The target was a PPC domain-containing protein from Archangium lansinium. Its binding site spanned strands and neighbouring loops, with acidic, aromatic and small polar side chains.

Target sequence: MPSSASWGNTVTLVTGVDGWDDDVTHPFLLNGAALVDLSENVGLKIAVPEGATKLTVTTQGPTGTSRDPGDVDLYILNLKPPSTTKYTCKSEYVGIKQVCTITNPPPGSWYIQTYLTSGTYDVKATYE

Starting nanobody, the first reference: QVQLVESGGGLVQAGGSLRLSCAASGFTYRRQLLAWYRQAPGKEREWVAAIKTDGSNTRYADSVKGRFTISRDNAKNTVYLQMNSLKPEDTAVYYCNVIINSRYDGQKQYWGQGTQVTVSA

Predicted structure:
């Protein structure tokens, strides 16, 4: 049963240097880190270094059972916040589990945006 | 004031078909998930199928895949559940459900009154 402790004993977020709404709404998620037990939409970033071969962004959580499927949508975009019409990858299946995988991702900030309709969820981003 | 009204239930022989309807009102232009749930006697309510607002994405419980189809008619604000190849184990009260998530109120869940489906052997 995953929890914040299970996905990474310490979740670290780094806010932007300006501290304004745009910076606050897209804090950096360290590689392999997760934000857990979310009950709101979130906007995040992950800094992908030159030479990474794979970027994986996932949502998951305890919802998505036979009793309640949950619903969260995942969007990602390189260098800019995504929208429902601008994205490199989206995953919008009914449920909590969504996956975006980018092979040989360009380096730089990858923006992550979720839109939650039902349930709670965790979000994790990892490059390799 | 969200209102959900189901119709279309009834008695049908195994192998038969029914189409349930859910007239939905009182919510617009919010992020929402529309679903059908069912509850058989002595069992917990279980999710059956769900559909996104734009009709583009659906999901089904394993027990009904290939037999049931959820759809919506946005002009009529109506969600349907087409139930084919019905089995006695599909006997239940079927409920229409919507979850609406808003920034200020959070997630709110609304239920219809339910419609009985009985599948005889």
């Amino acid at each position: 049963m995953p929890s914040s402790a299970s996905w990474g004993n310490t979740v670290t977020l780094v806010t932007g240097v300006d501290g304004w709404d745009d910076d606050v709404t897209h804090p950096f998620l360290l590689n392999g880190a997760a934000l857990v037990d979310l009950s709101e939409n979130v906007g995040l970033k992950i800094a992908v270094p030159e030479g990474a071969t794979k970027l994986t962004v996932t949502t998951q959580g305890p919802t998505g059972t036979s009793r309640d499927p949950g619903d969260v949508d995942l969007y990602i975009l390189n260098l800019k916040p995504p929208s429902t019409t601008k994205y490199t990858c989206k995953s919008e299946y009914v449920g909590i589990k969504q996956v975006c995988t980018i092979t040989n991702p360009p380096p730089g900030s990858w923006y992550i945006q979720t839109y939650l309709t039902s349930g709670t969820y965790d979000v994790k981003a990892t490059y390799e | 004031q969200v209102q959900l009204v189901e119709s279309g239930g009834g008695l049908v022989q195994a192998g038969g078909s029914l189409r349930l309807s859910c007239a939905a009102s009182g919510f617009t232009y919010r992020r929402q998930l529309l679903a059908w749930y069912r509850q058989a006697p002595g069992k917990e309510r279980e999710w059956v199928a769900a559909i996104k607002t734009d009709g583009s994405n659906t999901r089904y419980a394993d027990s009904v895949k290939g037999r049931f189809t959820i759809s919506r008619d946005n002009a009529k604000n109506t969600v349907y559940l087409q139930m084919n190849s019905l089995k006695p184990e599909d006997t239940a009260v079927y409920y229409c459900n919507v979850i609406i998530n808003s920034r200020y109120d959070g997630q709110k869940q609304y239920w219809g009154q339910g419609t009985q489906v009985t599948v005889s052997a």

Every structure and binding outcome here was computed, not measured. Numbering is sequential along each chain and follows no antibody scheme.

## Mutant 1: R31S+N101S

The R31S+N101S mutant was predicted to leave the binder far less able to bind. In the reference, CDR1 Arg31 formed a salt bridge with target Asp73 and lay against Tyr115 and Thr117, while CDR3 Asn101 hydrogen-bonded to the target's Leu116 backbone. The mutant could not be placed reliably. Serine cannot make that salt bridge, a plausible cost, although neither edit was isolated.

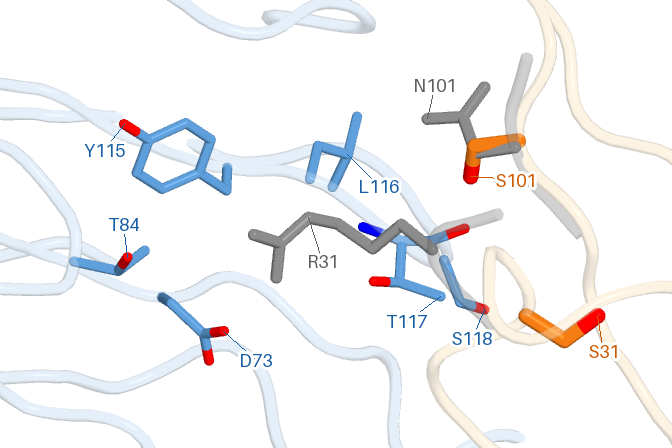
R31S+N101S overlaid on the reference pose near target Asp73, Tyr115 and Leu116, with old side chains gray, new ones orange and target residues blue. Throughout, dashed lines are the polar contacts of just the one model drawn; the text follows the consensus of the predictions, so the two can differ.

## Mutant 2: R31G+L33S+Q107E

The binder was altered by R31G+L33S+Q107E, and its modelled grip loosened greatly. Binder Leu33 had rested on target Asp71 and Val94, and binder Gln107 had met target Thr117 and Ser118 while hydrogen-bonding to the Gly119 backbone. No dependable pose emerged. Losing arginine and a hydrophobic contact while adding negative charge probably suited this acidic site poorly.

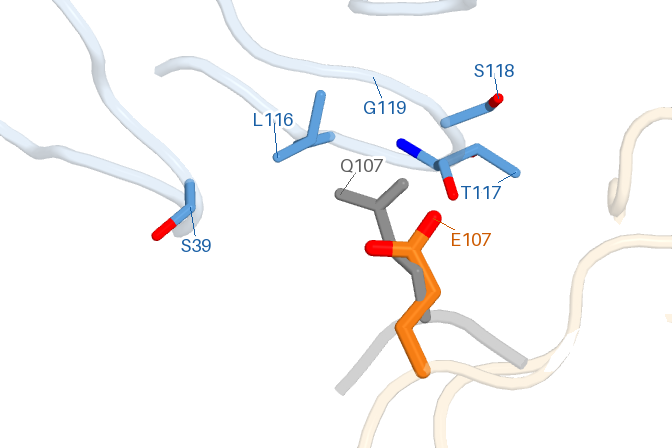
Q107E overlaid on the reference pose near target Thr117, Ser118 and Gly119.

## Mutant 3: K52Y+N57F+N101F

For K52Y+N57F+N101F, predicted binding strength shrank sharply. In CDR2, Lys52 had formed salt bridges with target Asp71 and Asp73, and Asn57 had leaned on target Tyr93. The mutant's placement was uncertain, but the bulky rings presumably replaced neither the lysine's charge nor the hydrogen bonding of binder Asn101.

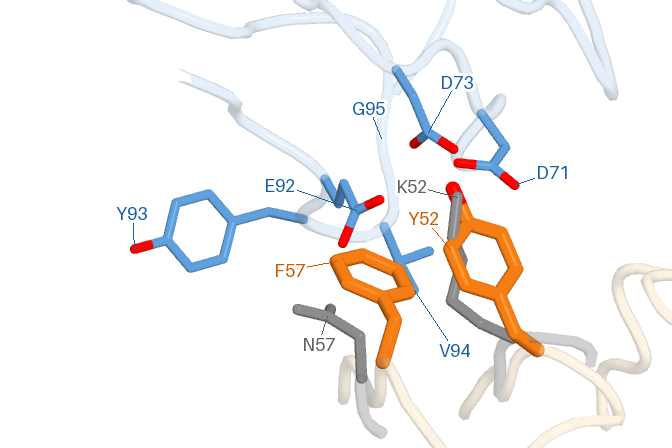
K52Y+N57F overlaid on the reference pose near target Asp71, Asp73 and Tyr93.

## Mutant 4: R31N+Q107L

R31N+Q107L was expected to make the binder much less able to bind, and gave no trustworthy pose. Asparagine lacks the reach and charge that binder Arg31 offered target Asp73, and leucine lacks the amide that binder Gln107 held near target Gly119. Either loss could have mattered.

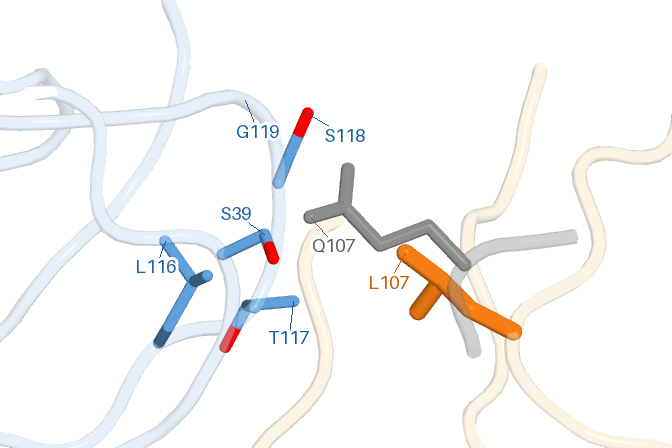
Q107L overlaid on the reference pose near target Thr117, Ser118 and Gly119.

## Mutant 5: I99V+Q107D

With I99V+Q107D, the binder's computed grip became far looser. CDR3 Ile99 and Gln107 had both rested against target Ser118. Shortening both and adding an acid may have undermined that patch, though the new geometry was too uncertain to tell.

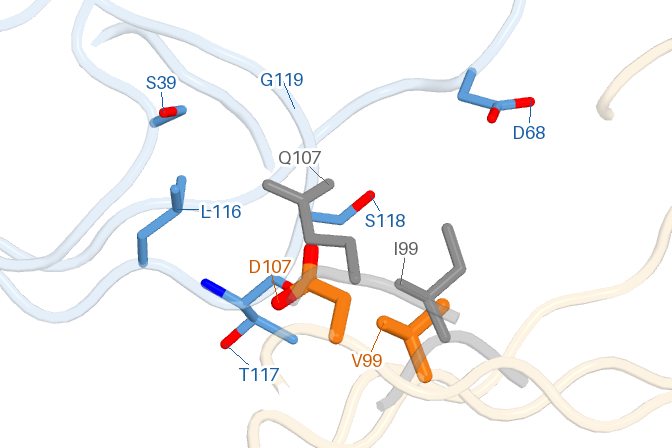
I99V+Q107D near target Asp68, Ser118 and Gly119.

## Mutant 6: I99Q+R103Y

For I99Q+R103Y, predicted binding strength grew. Binder Gln99 kept the isoleucine's contact with target Ser118 and added a hydrogen bond to it. Binder Tyr103 reached target Leu13 and Thr15, whereas the arginine had lacked a steady partner. Binder Arg31 also gained a salt bridge with target Glu92. Both polar pairing and aromatic packing could have helped, and this mutant became the reference.

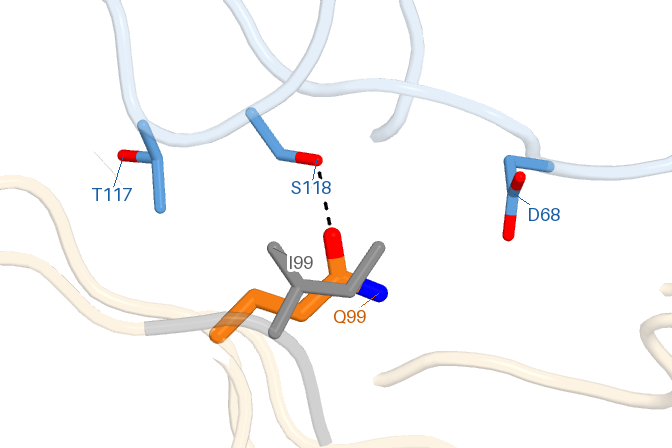
I99Q near target Asp68, Thr117 and Ser118.

## Mutant 7: N101S+Q107R

N101S+Q107R was predicted to leave the binder less able to bind. Binder Ser101 kept the hydrogen bond to the target's Leu116 backbone but no longer nestled against that residue. Binder Arg107 shifted from target Ser118 to Leu116 and Thr117, still bonding to Gly119, and framework Glu44 lost contact with target Arg67. The longer, charged arginine may have fitted less well. The reference stood.

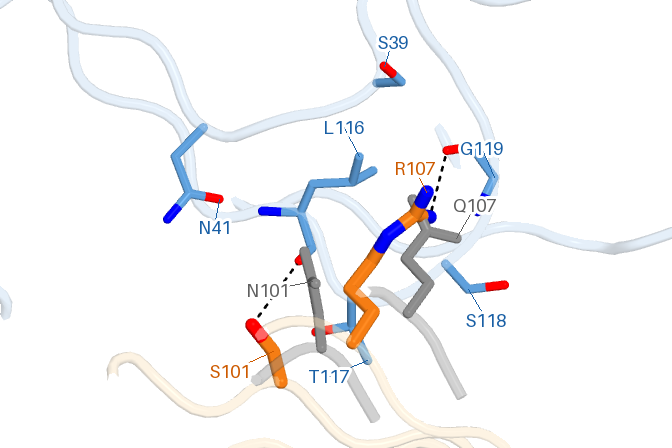
N101S+Q107R near target Leu116, Thr117 and Gly119.

## Mutant 8: G55N+Q99A+N101S

The binder was altered by G55N+Q99A+N101S, and its modelled grip tightened. Binder Asn55, like the glycine, made no stable contact. Ala99 gave up the hydrogen bond to target Ser118, and Ser101 retained only contact with target Thr117.

Those losses did not explain the improvement, which may have arisen elsewhere: binder Lys52 gained a hydrogen bond to the target's Glu92 backbone, and binder Gln107 settled against target Thr117. All three edits were carried forward.

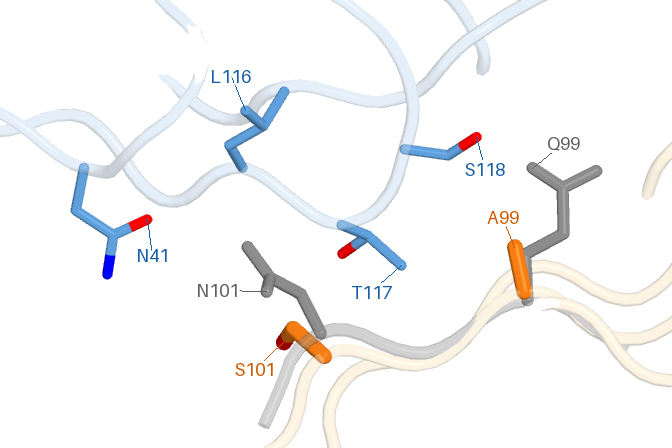
Q99A+N101S near target Leu116, Thr117 and Ser118.

## Mutant 9: L34M+A99G+Q107R

For L34M+A99G+Q107R, computed binding strength fell steeply. Binder residue 34 stayed off the interface, Gly99 only grazed target Thr117, and Arg107 again traded target Ser118 for Leu116. Binder Leu33, Trp47 and Ala50 gained contacts, but Lys52 lost its bond to target Glu92, suggesting a less favorable seating. The edits were dropped.

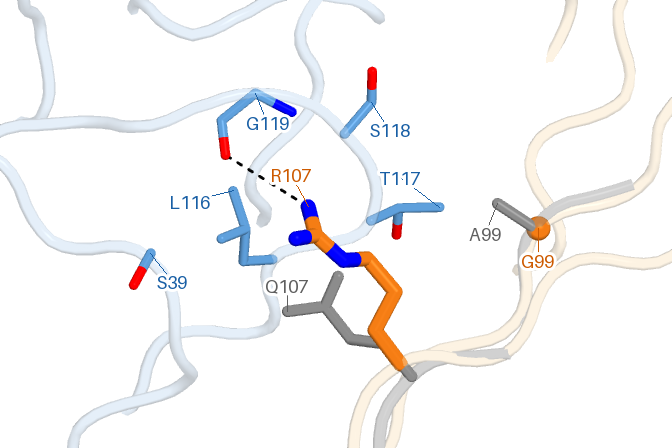
A99G+Q107R near target Leu116, Thr117 and Ser118, with the old binder overlaid on the new pose.

## Mutant 10: I51V+T58P

I51V+T58P was expected to leave the binder far less able to bind. Both original residues had merely brushed target Val94. Binder Val51 still did, while Pro58 did not. Neighbouring Asn57 lost its hydrogen bond to the target's Val94 backbone, perhaps because proline distorted this stretch of CDR2.

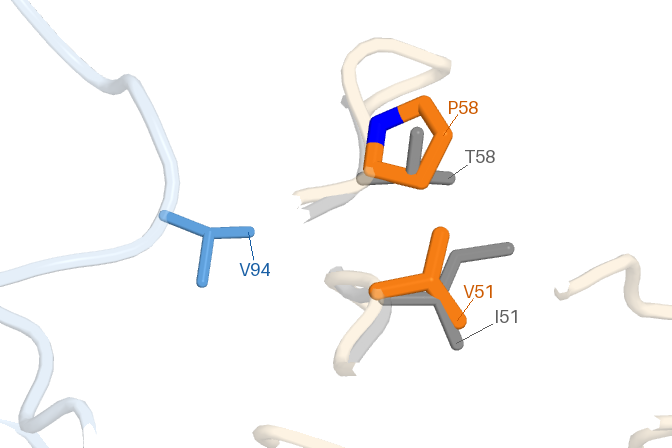
I51V+T58P near target Val94.

## Mutant 11: L33M+R59K

After L33M+R59K, the binder's predicted grip loosened. Binder Met33 stayed on target Asp71 but exchanged Val94 for Pro69, while Lys59 preserved the arginine's contact with target Val94. Binder Asn55 gained a hydrogen bond to target Glu92, and Gln107 shifted from target Thr117 toward Gly119. Branched leucine may have covered the hydrophobic valine better than flexible methionine.

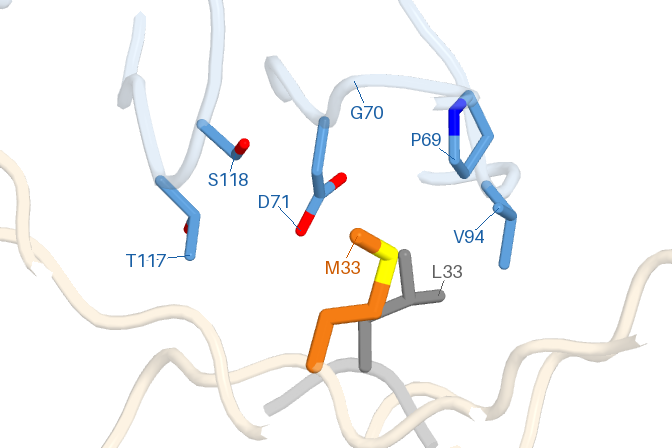
L33M near target Pro69, Asp71 and Val94.

## Mutant 12: N57D+T58G+R59Q

For N57D+T58G+R59Q, modelled binding strength shrank greatly. Binder Asn57 had hydrogen-bonded to the target backbone at Glu92 and Val94 and lain against Tyr93, whereas Asp57 only skimmed Val94. Binder Gly58 made no steady contact, and Gln59 stayed against target Val94. Aspartate lacks the amide's hydrogen-bond donor and may have been repelled by target Glu92.

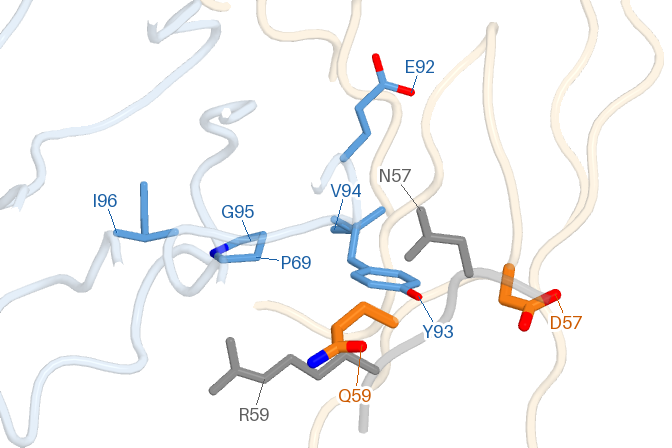
N57D+R59Q near target Glu92, Tyr93 and Val94.

## Mutant 13: R31K+K52Y

R31K+K52Y was predicted to make the binder much less able to bind, and its placement was unresolved. Binder Arg31 and Lys52 had shared target Asp73, with Lys52 also engaging target Asp71 and Glu92. Lysine at binder position 31 kept the charge, but tyrosine at 52 removed one, probably disrupting this network.

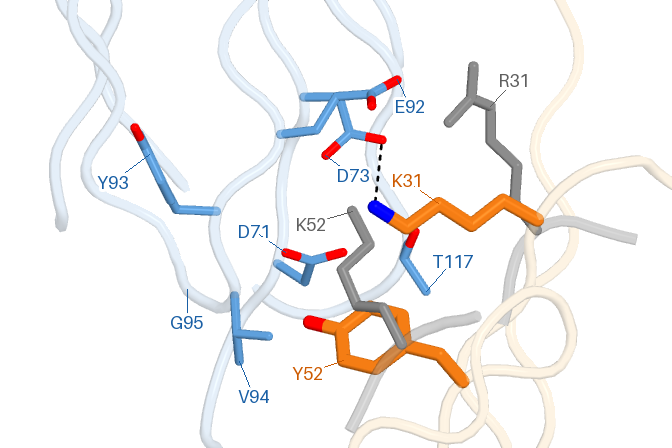
R31K+K52Y near target Asp71, Asp73 and Glu92.

## Mutant 14: S56G+Q109S

The binder received S56G+Q109S, and its computed grip weakened. Binder residue 56 had no stable contact either way, and Ser109 lost a faint touch on target Ser118. Binder Tyr37 and Asn55 gained contacts, but Lys52 lost its bond to target Glu92, and Asn57 let go of target Tyr93 and the Val94 backbone. Glycine may have made CDR2 too mobile.

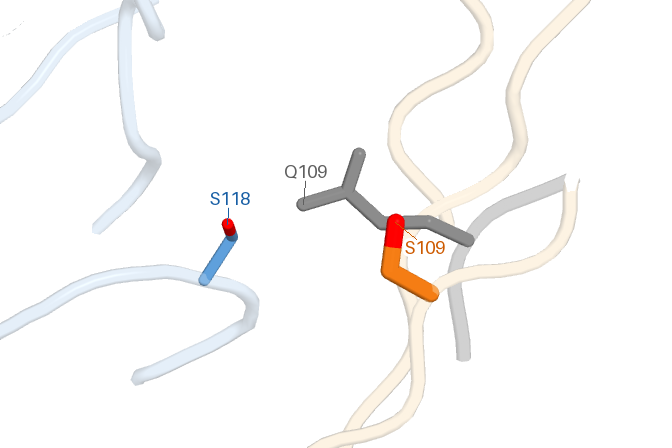
Q109S near target Ser118.

## Mutant 15: K52R+R59K+Q107T

For K52R+R59K+Q107T, predicted binding strength dropped sharply. Binder Arg52 kept the salt bridges to target Asp71 and Asp73 but lost the Glu92 backbone bond. Binder Lys59 still met target Val94, while the shorter Thr107 held target Thr117 and lost Ser118 and Gly119. Preserving charge was apparently not enough in this combination.

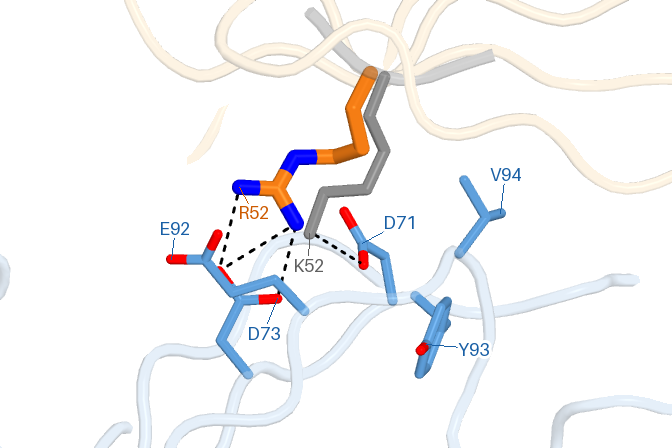
K52R near target Asp71, Asp73 and Glu92.

## Mutant 16: Y104G+D105G

Y104G+D105G was expected to leave the binder better able to bind. Neither CDR3 residue had contacted the target steadily, and afterwards only Gly105 grazed target Asn41. Binder Ser101 gained a hydrogen bond to target Thr117 and Arg31 settled against target Asp73, while Gln107 left target Ser118. A more pliable loop, or less negative charge, may have helped indirectly. This mutant became the reference.

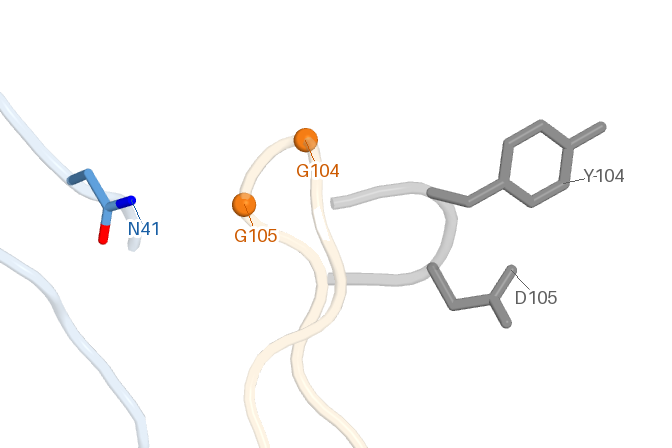
Y104G+D105G near target Asn41, with the old binder overlaid on the new pose.

## Mutant 17: S102L+Q107R

The binder was altered by S102L+Q107R, and its modelled grip loosened greatly. Binder residue 102 remained without a steady partner. Arg107 kept the contacts with target Leu116 and Thr117 and added a hydrogen bond to the target's Ser39 backbone. Binder Arg31, Trp47 and Ala50 also gained contacts, but Ser101 lost its bond to target Thr117. These changes hardly explained so large a decline.

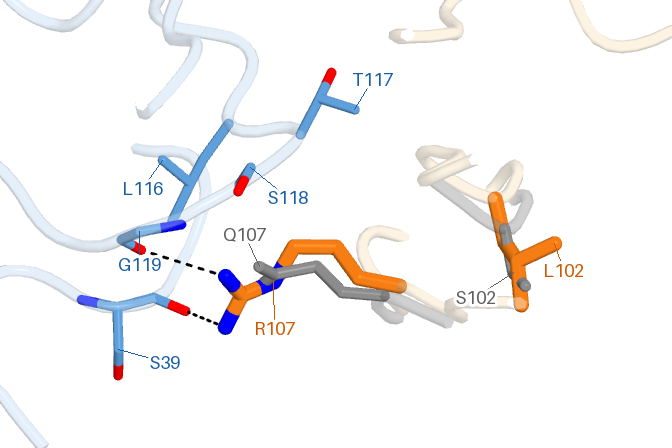
S102L+Q107R near target Ser39, Leu116 and Thr117.

## Resulting design

The best design was mutant 16, predicted to bind far better than the start, although its interface was modelled with only moderate confidence. It carried G55N+I99A+N101S+R103Y+Y104G+D105G.

Final sequence: QVQLVESGGGLVQAGGSLRLSCAASGFTYRRQLLAWYRQAPGKEREWVAAIKTDNSNTRYADSVKGRFTISRDNAKNTVYLQMNSLKPEDTAVYYCNVAISSYGGGQKQYWGQGTQVTVSA

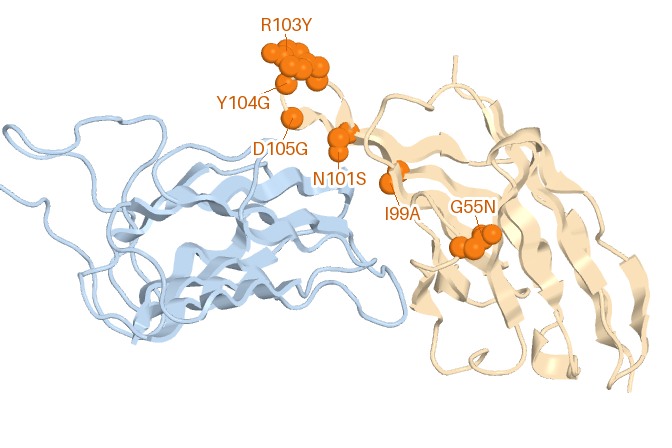
The final complex, with the target pale blue, the binder pale orange and side chains that differ from the start as orange spheres.

The predictions favored positive charge facing target Asp71, Asp73 and Glu92, supplied by binder Arg31 and Lys52. Around target Val94, they favored hydrophobic binder Leu33, long Arg59 and a neutral amide at 57 that could bond to the target backbone. Framework Trp47 covered the target's Ser66–Pro69 loop, and binder Glu44 paired with target Arg67.

In CDR3, they favored small Ala99 and Ser101 and uncharged Gln107 beside target Leu116 and Thr117, together with Tyr103 and glycines at 104 and 105. They argued against replacing binder Arg31, Lys52 or Gln107, and against putting glycine, proline or an acid into positions 56–58. Since every mutant combined edits, these preferences for individual positions remained inferences.